Biochemist: The target is replication restart protein PriB from Escherichia coli: TNRLVLSGTVCRAPLRKVSPSGIPHCQFVLEHRSVQEEAGFHRQAWCQMPVIVSGHENQAITHSITVGSRITVQGFISCHKAKNGLSKMVLHAEQIELIDSGD

The starting binder is: SVRVIFEVLERNPDDESLRRFLRRVGLSDDDAQIIINTANFGYDENFAAEVLVFLSKRLGGLSIEEVIRRLRRALQ

Co-folded model of the target and the binder:
């Protein structure tokens, strides 16, 4: 099973591309911060997760996302290679929910 | 296999070098830019497979094997 659910705040603006096959993609970075219990300790959890949203049907919600948006993303993770040769882990979004902040 | 695409990208890490390589293979500037943009966005085996299919279509409907052979000749 490869299923990840992550909530956080968008910390880098969405970037858009159309792949060689004509499929639109949107990538942004989701910053997560929480306190978790682990082995009797309170641990601060922090990450900046690249999120990619792929496909024509999934692009609509991405137009509501800007830096500072609070969202929950559900999907699967996979490694991508950056052009500089370093590997990065990317969360492929299957579902995105906007979190109502009351602001 | 998609390994040839990784080799092309590794040997041509900057946009200009990759554009010249793709031009030698027979792509137009516009088509080469699509591949360059994909590489700059980040890539995996799935994107590399997309590139092979794209090359097949844009180089006159070559088979995937013919595309791979052309890429390997151009890498020499």
């Amino acid at each position: 099973t490869n299923r990840l659910v992550l909530s956080g705040t968008v910390c880098r603006a969405p970037l858009r591309k159309v792949s060689p096959s004509g499929i639109p993609h949107c990538q942004f970075v989701l910053e997560h911060r929480s306190v978790q219990e682990e082995a009797g300790f309170h641990r601060q959890a922090w990450c900046q997760m690249p999120v990619i949203v792929s496909g024509h049907e999934n692009q609509a919600i991405t137009h509501s996302i800007t830096v500072g948006s609070r969202i929950t993303v559900q999907g699967f993770i996979s490694c991508h290679k950056a052009k500089n040769g370093l590997s990065k882990m990317v969360l492929h979004a299957e579902q995105i929910e906007l979190i109502d902040s009351g602001d | 296999s998609v390994r040839v695409i990784f080799e092309v990208l590794e040997r041509n890490p900057d946009d200009e070098s990759l554009r010249r390589f793709l031009r030698r293979v027979g792509l137009s500037d516009d088509d080469a830019q699509i591949i360059i943009n994909t590489a700059n966005f980040g890539y995996d085996e799935n994107f590399a497979a997309e590139v092979l299919v794209f090359l097949s279509k844009r180089l006159g409907g070559l088979s995937i094997e013919e595309v791979i052979r052309r890429l390997r000749r151009a890498l020499q």

Structural biologist: Every structure and binding verdict here comes from prediction, not measurement.

Biochemist: Do Tyr43Phe and Gly61Asn make the binder less effective?

Structural biologist: No, it is predicted to be about equally effective. Both positions lie in binder loops, but neither design docks convincingly, so there are no contacts to compare. The starting design remains the parent sequence, on which new variants are built.

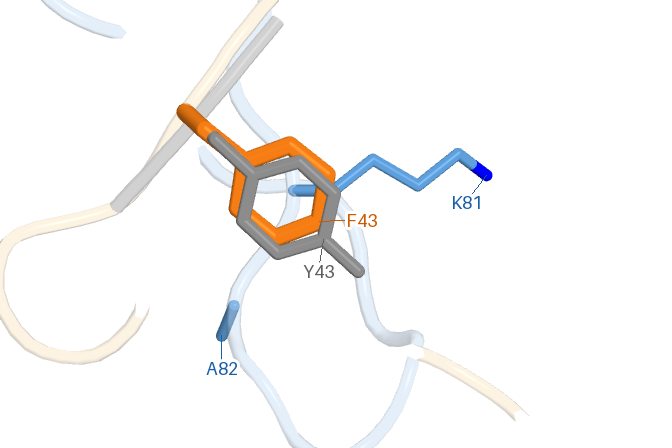
Tyr43Phe near target Lys81 and Ala82, with the old side chain gray, the new one orange and target residues blue. Only one of the repeated predictions is pictured each time, with dashes for its possible hydrogen bonds; the text counts only contacts that most of the models share.

Biochemist: Is binding worse or better with Ile34Leu and Phe54Leu?

Structural biologist: Slightly worse, by prediction, so both are dropped. These positions in binder helices 3 and 4 stay hydrophobic, and without a reliable placement the cause is unclear.

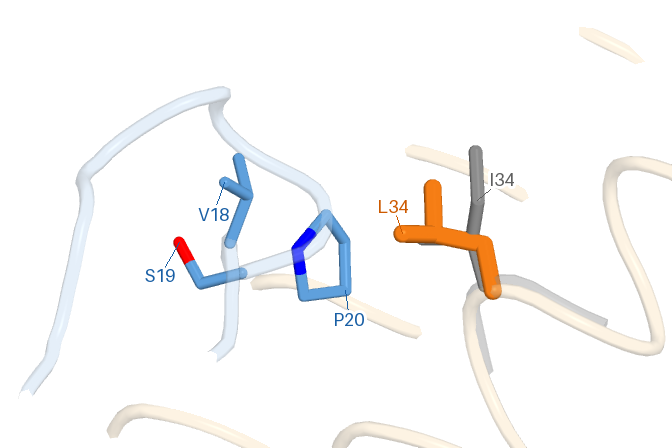
Ile34Leu near target Val18, Ser19 and Pro20.

Biochemist: Is the variant with Asn40Glu and Tyr43Asn predicted to bind more strongly?

Structural biologist: No, it is predicted to bind more weakly, and the parent sequence stands. Helix 3 gains a negative charge and the following loop loses an aromatic ring, but the docking is too uncertain to blame either.

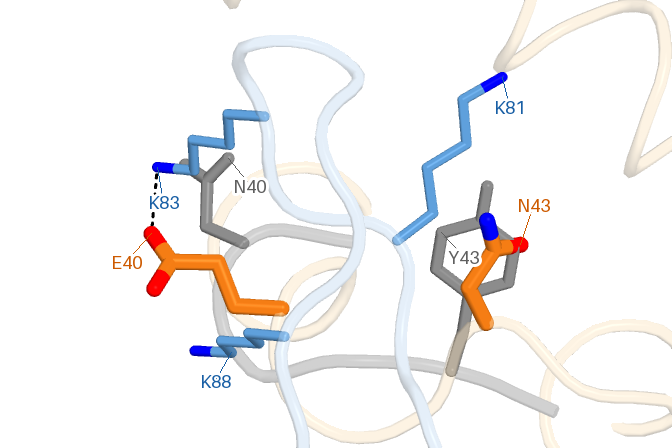
Asn40Glu and Tyr43Asn near target Lys81, Lys83 and Lys88, with the old binder laid onto the new pose.

Biochemist: Choose one label for Asn37Gly with Phe41Met: beneficial, detrimental or neutral.

Structural biologist: Beneficial in the model, and the binder now takes a credible position. Its Met41, in helix 3, nestles against target Leu15, Arg16, Lys17, His25 and Gln27, while its backbone hydrogen-bonds to target Gln27 and Lys88. One turn away, Gly37 just grazes target Lys17. Flexible methionine may fit these strands better than a rigid ring, and glycine may allow a closer approach, but their effects cannot be separated. Both enter the parent sequence.

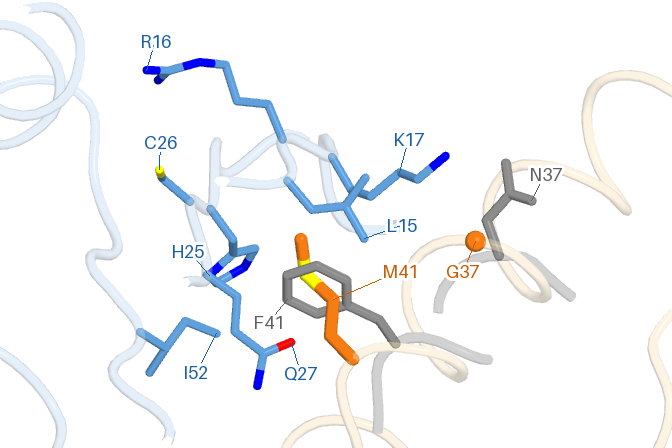
Phe41Met and Asn37Gly near target Leu15, Arg16, Lys17, His25 and Gln27.

Biochemist: True or false: Phe21Leu would outperform the parent sequence.

Structural biologist: False, the two are predicted to roughly tie. Neither side chain at this helix 2 position keeps contact with the target, and Phe21 stays.

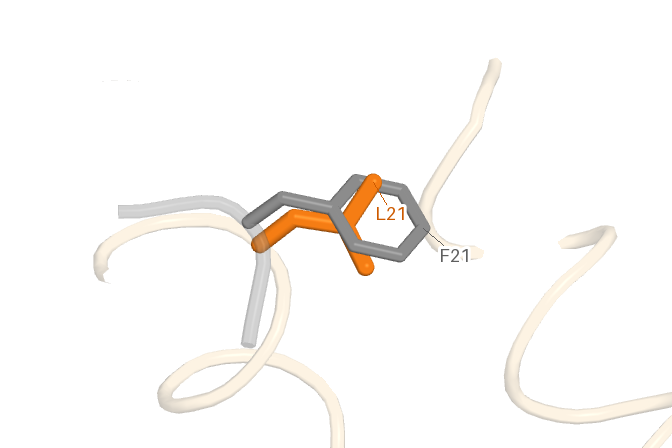
Phe21Leu, with no target residue close enough to draw.

Biochemist: Do Asp15Trp, Thr38Gln and Phe47Tyr render the binder less effective?

Structural biologist: Yes, far less effective in the prediction. In the parent sequence, Asp15 forms a salt bridge with target Lys83, Thr38 rests against target Ser19 and Pro20, and Phe47 also meets that proline. The variant no longer docks reliably and is discarded. The lost charge or larger polar groups around the proline could be responsible.

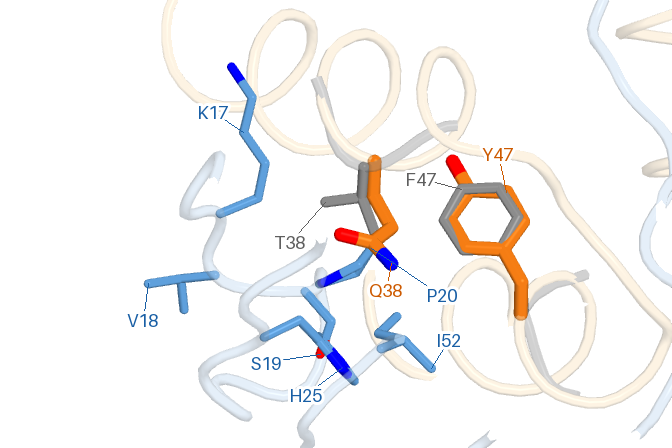
Thr38Gln and Phe47Tyr near target Val18, Ser19, Pro20 and His25.

Biochemist: Is binding worse or better with Ala39Ser?

Structural biologist: Better, as modelled. Binder Ala39, in helix 3, only brushes target Lys83, whereas serine hydrogen-bonds to it. Binder Asp15 loses its salt bridge to that lysine, so the small hydroxyl seems to be the more useful partner. Ser39 is carried forward.

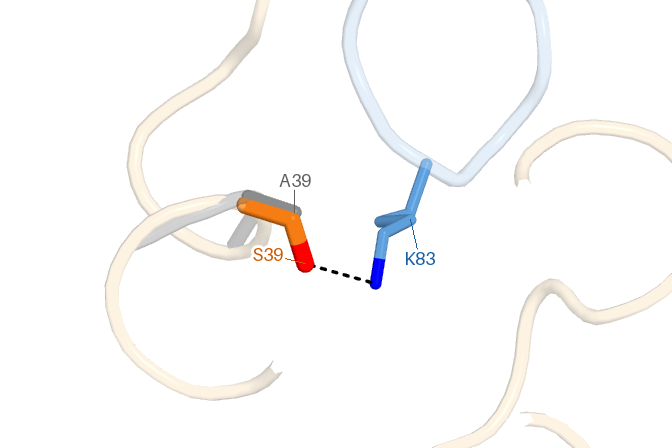
Ala39Ser beside target Lys83.

Biochemist: Is the variant with Asn12Tyr, Gln33Glu and Lys57Arg predicted to bind more strongly?

Structural biologist: Yes, stronger binding is predicted, and all three join the parent sequence. They sit in a loop, helix 3 and helix 4, respectively. None touches the target consistently before or after, so the contacts don't explain the gain.

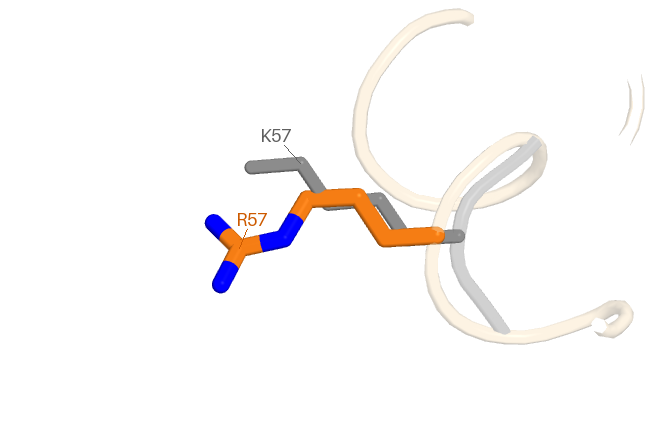
Lys57Arg, with no target residue near enough to show.

Biochemist: Would you label Gly37Asp beneficial, detrimental or neutral?

Structural biologist: Detrimental, with a large predicted loss. Aspartate, like glycine, only skims target Lys17 and forms no salt bridge. Meanwhile binder Met41 loses its packing against target Arg16 and His25 and its backbone hydrogen bond to Gln27. The added side chain may disturb how helix 3 sits on the strands. Gly37 stays.

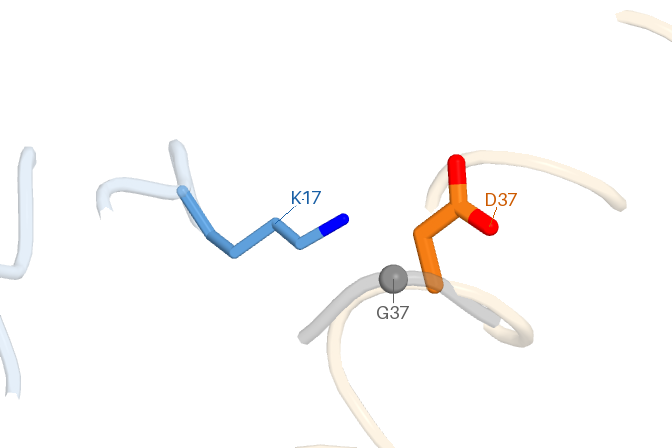
Gly37Asp beside target Lys17.

Biochemist: True or false: Tyr43Phe alone would outperform the parent sequence.

Structural biologist: False, a near tie is predicted, so tyrosine remains. Either ring lies against target Lys81 and Lys83, with a hydrogen bond between its own backbone and that of Lys81, suggesting the hydroxyl is dispensable. Binder Thr38 and Met41 lose hydrogen bonds to target Val18 and Gln27, respectively, perhaps offset by new packing from both and from binder Pro13.

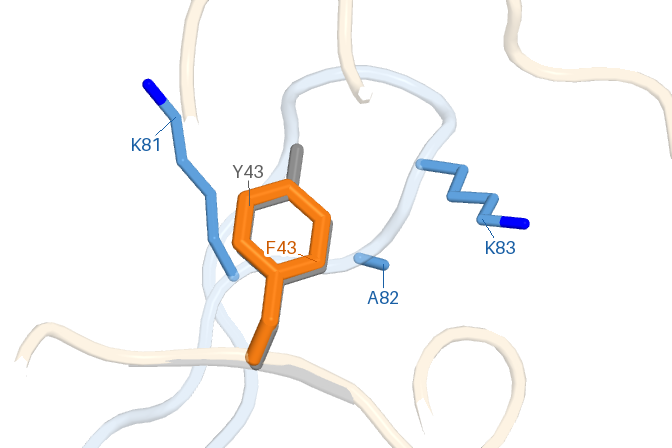
Tyr43Phe near target Lys81, Ala82 and Lys83.

Biochemist: Do Ile34Leu, Thr38Ile and Leu62Ala make the binder less effective?

Structural biologist: No, it is expected to be about as effective. Binder Leu34 keeps isoleucine's contact with target Pro20 and adds Val18. Ile38 gives up threonine's hydrogen bond to the target Val18 backbone and its Pro20 contact, instead lying against target Lys17, Val18, Ser19 and His25. Binder position 62 makes no lasting contact either way. Broader packing may compensate for the lost hydrogen bond and for a broken salt bridge between binder Glu10 and target Lys81. None of the three is kept.

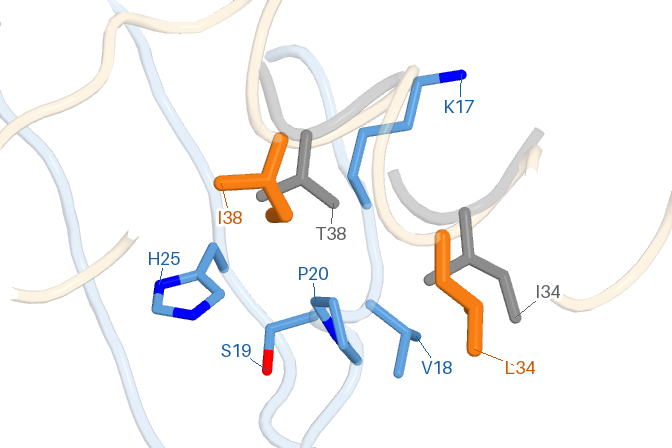
Thr38Ile and Ile34Leu near target Lys17, Val18, Ser19, Pro20 and His25.

Biochemist: Is binding worse or better with Val25Met, Asn40Asp and Arg57Lys?

Structural biologist: Neither; predicted binding is essentially unchanged, and the parent sequence stands. At binder position 40, a hydrogen bond to target Lys83 becomes a salt bridge, and binder Asp15 also pairs with that lysine. Met41 gains contact with target Cys26 but loses Arg16 and its hydrogen bond to Gln27. Binder positions 25 and 57 have no steady target partner. The gains and losses may cancel.

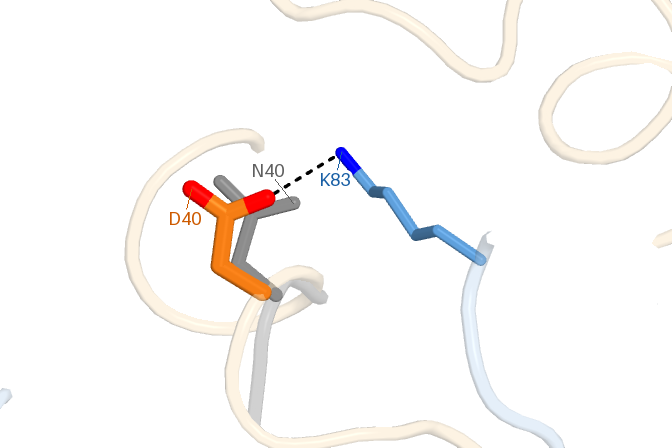
Asn40Asp beside target Lys83.

Biochemist: Is the Phe54Thr variant predicted to bind more strongly?

Structural biologist: No, weaker binding is predicted. Both residues reach target Pro20 from helix 4, but small, polar threonine probably covers the proline ring less well. Binder Met41 also loses contact with target Arg16, and new contacts from binder Pro13, Asp44 and Glu50 apparently don't compensate. Phe54 stays.

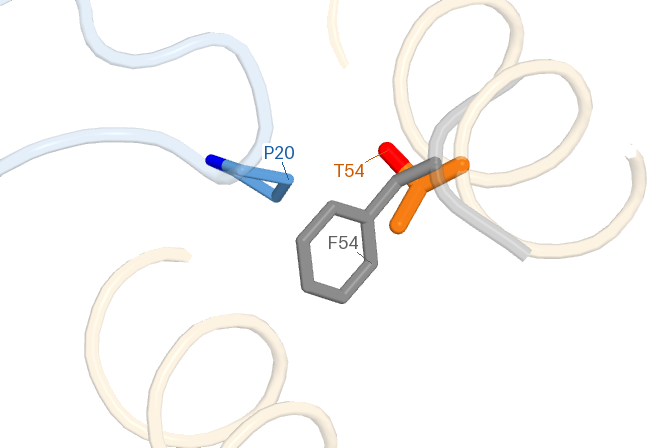
Phe54Thr beside target Pro20.

Biochemist: Which label fits Thr38Ser with Tyr43Phe: beneficial, detrimental or neutral?

Structural biologist: Detrimental, by a wide predicted margin, so neither is kept. Binder Phe43 preserves tyrosine's contacts and adds target Ala82. Ser38, however, loses threonine's hydrogen bond to target Val18 and only grazes the stretch from Lys17 to Pro20. Since Tyr43Phe alone is neutral, serine is the likely cause, at least in this pairing. With isoleucine tolerated in another variant, the missing methyl group's packing probably matters more than the hydrogen bond.

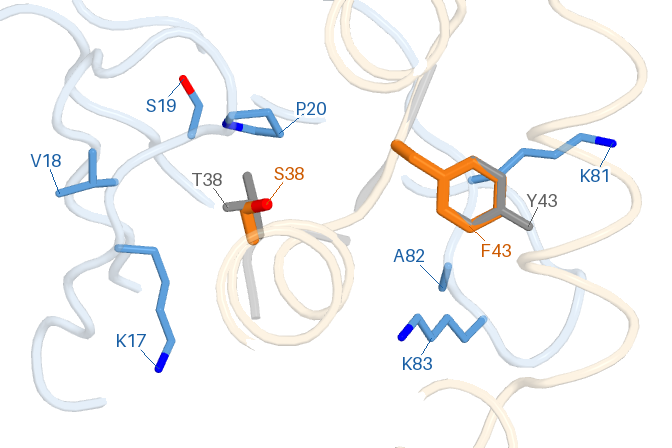
Tyr43Phe and Thr38Ser near target Lys17 to Pro20 and Lys81 to Lys83.

Biochemist: True or false: Gly42Tyr with Glu50Leu would outperform the parent sequence.

Structural biologist: False, it is predicted to fall far short. In the parent sequence, loop residue Gly42 lightly touches target His80, Lys81 and Lys88, while Glu50 in helix 4 hydrogen-bonds to target Ser19 and Ser21. The variant has no dependable placement. Leucine's side chain cannot make those bonds, and tyrosine may crowd the loop; either or both could matter.

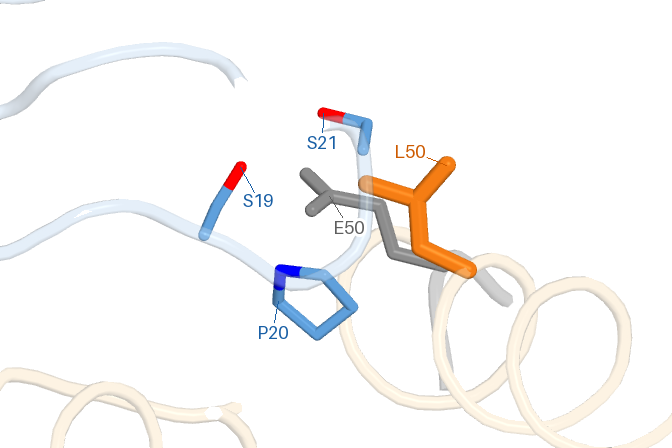
Glu50Leu near target Ser19, Pro20 and Ser21.

Biochemist: Which design is best overall?

Structural biologist: The one carrying Asn12Tyr, Gln33Glu, Asn37Gly, Ala39Ser, Phe41Met and Lys57Arg. It is predicted to bind far better than the start, with moderate confidence in its interface. Its sequence is: SVRVIFEVLERYPDDESLRRFLRRVGLSDDDAEIIIGTSNMGYDENFAAEVLVFLSRRLGGLSIEEVIRRLRRALQ

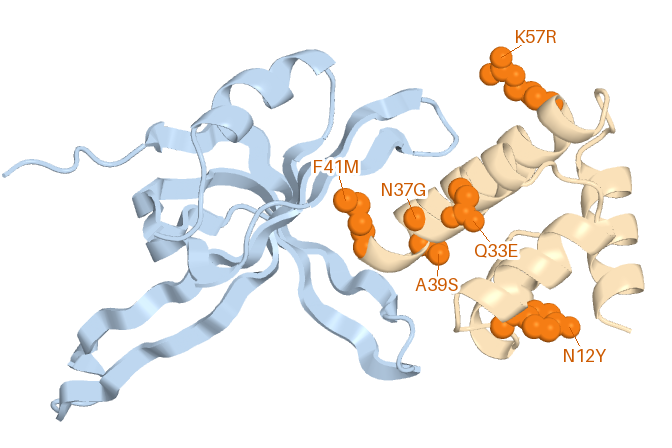
The final complex, with the target pale blue, the binder pale orange and side chains that differ from the start as orange spheres.

Biochemist: What does this target want from a binder?

Structural biologist: The predictions favor hydrophobic cover for target Pro20, supplied by binder Ile34, Thr38, Phe47 and Phe54, with Glu50 hydrogen-bonding to the flanking serines. Against the target's strands, they favor flexible Met41 together with tiny Gly37. Target Lys83 takes hydrogen bonds from binder Ser39 and Asn40, target Lys81 meets binder Phe6 and Glu10, and an aromatic ring at binder position 43 lies against both lysines.

In the binder, the predictions argue against aspartate at 37, threonine at 54 and probably serine at 38, where a branched side chain seems preferable. They also disfavor combining bulk at 42 with loss of the carboxylate at 50, and the trio Asp15Trp, Thr38Gln and Phe47Tyr. Extra salt bridges bring no evident gain, so preserving the close fit looks more valuable than adding charge.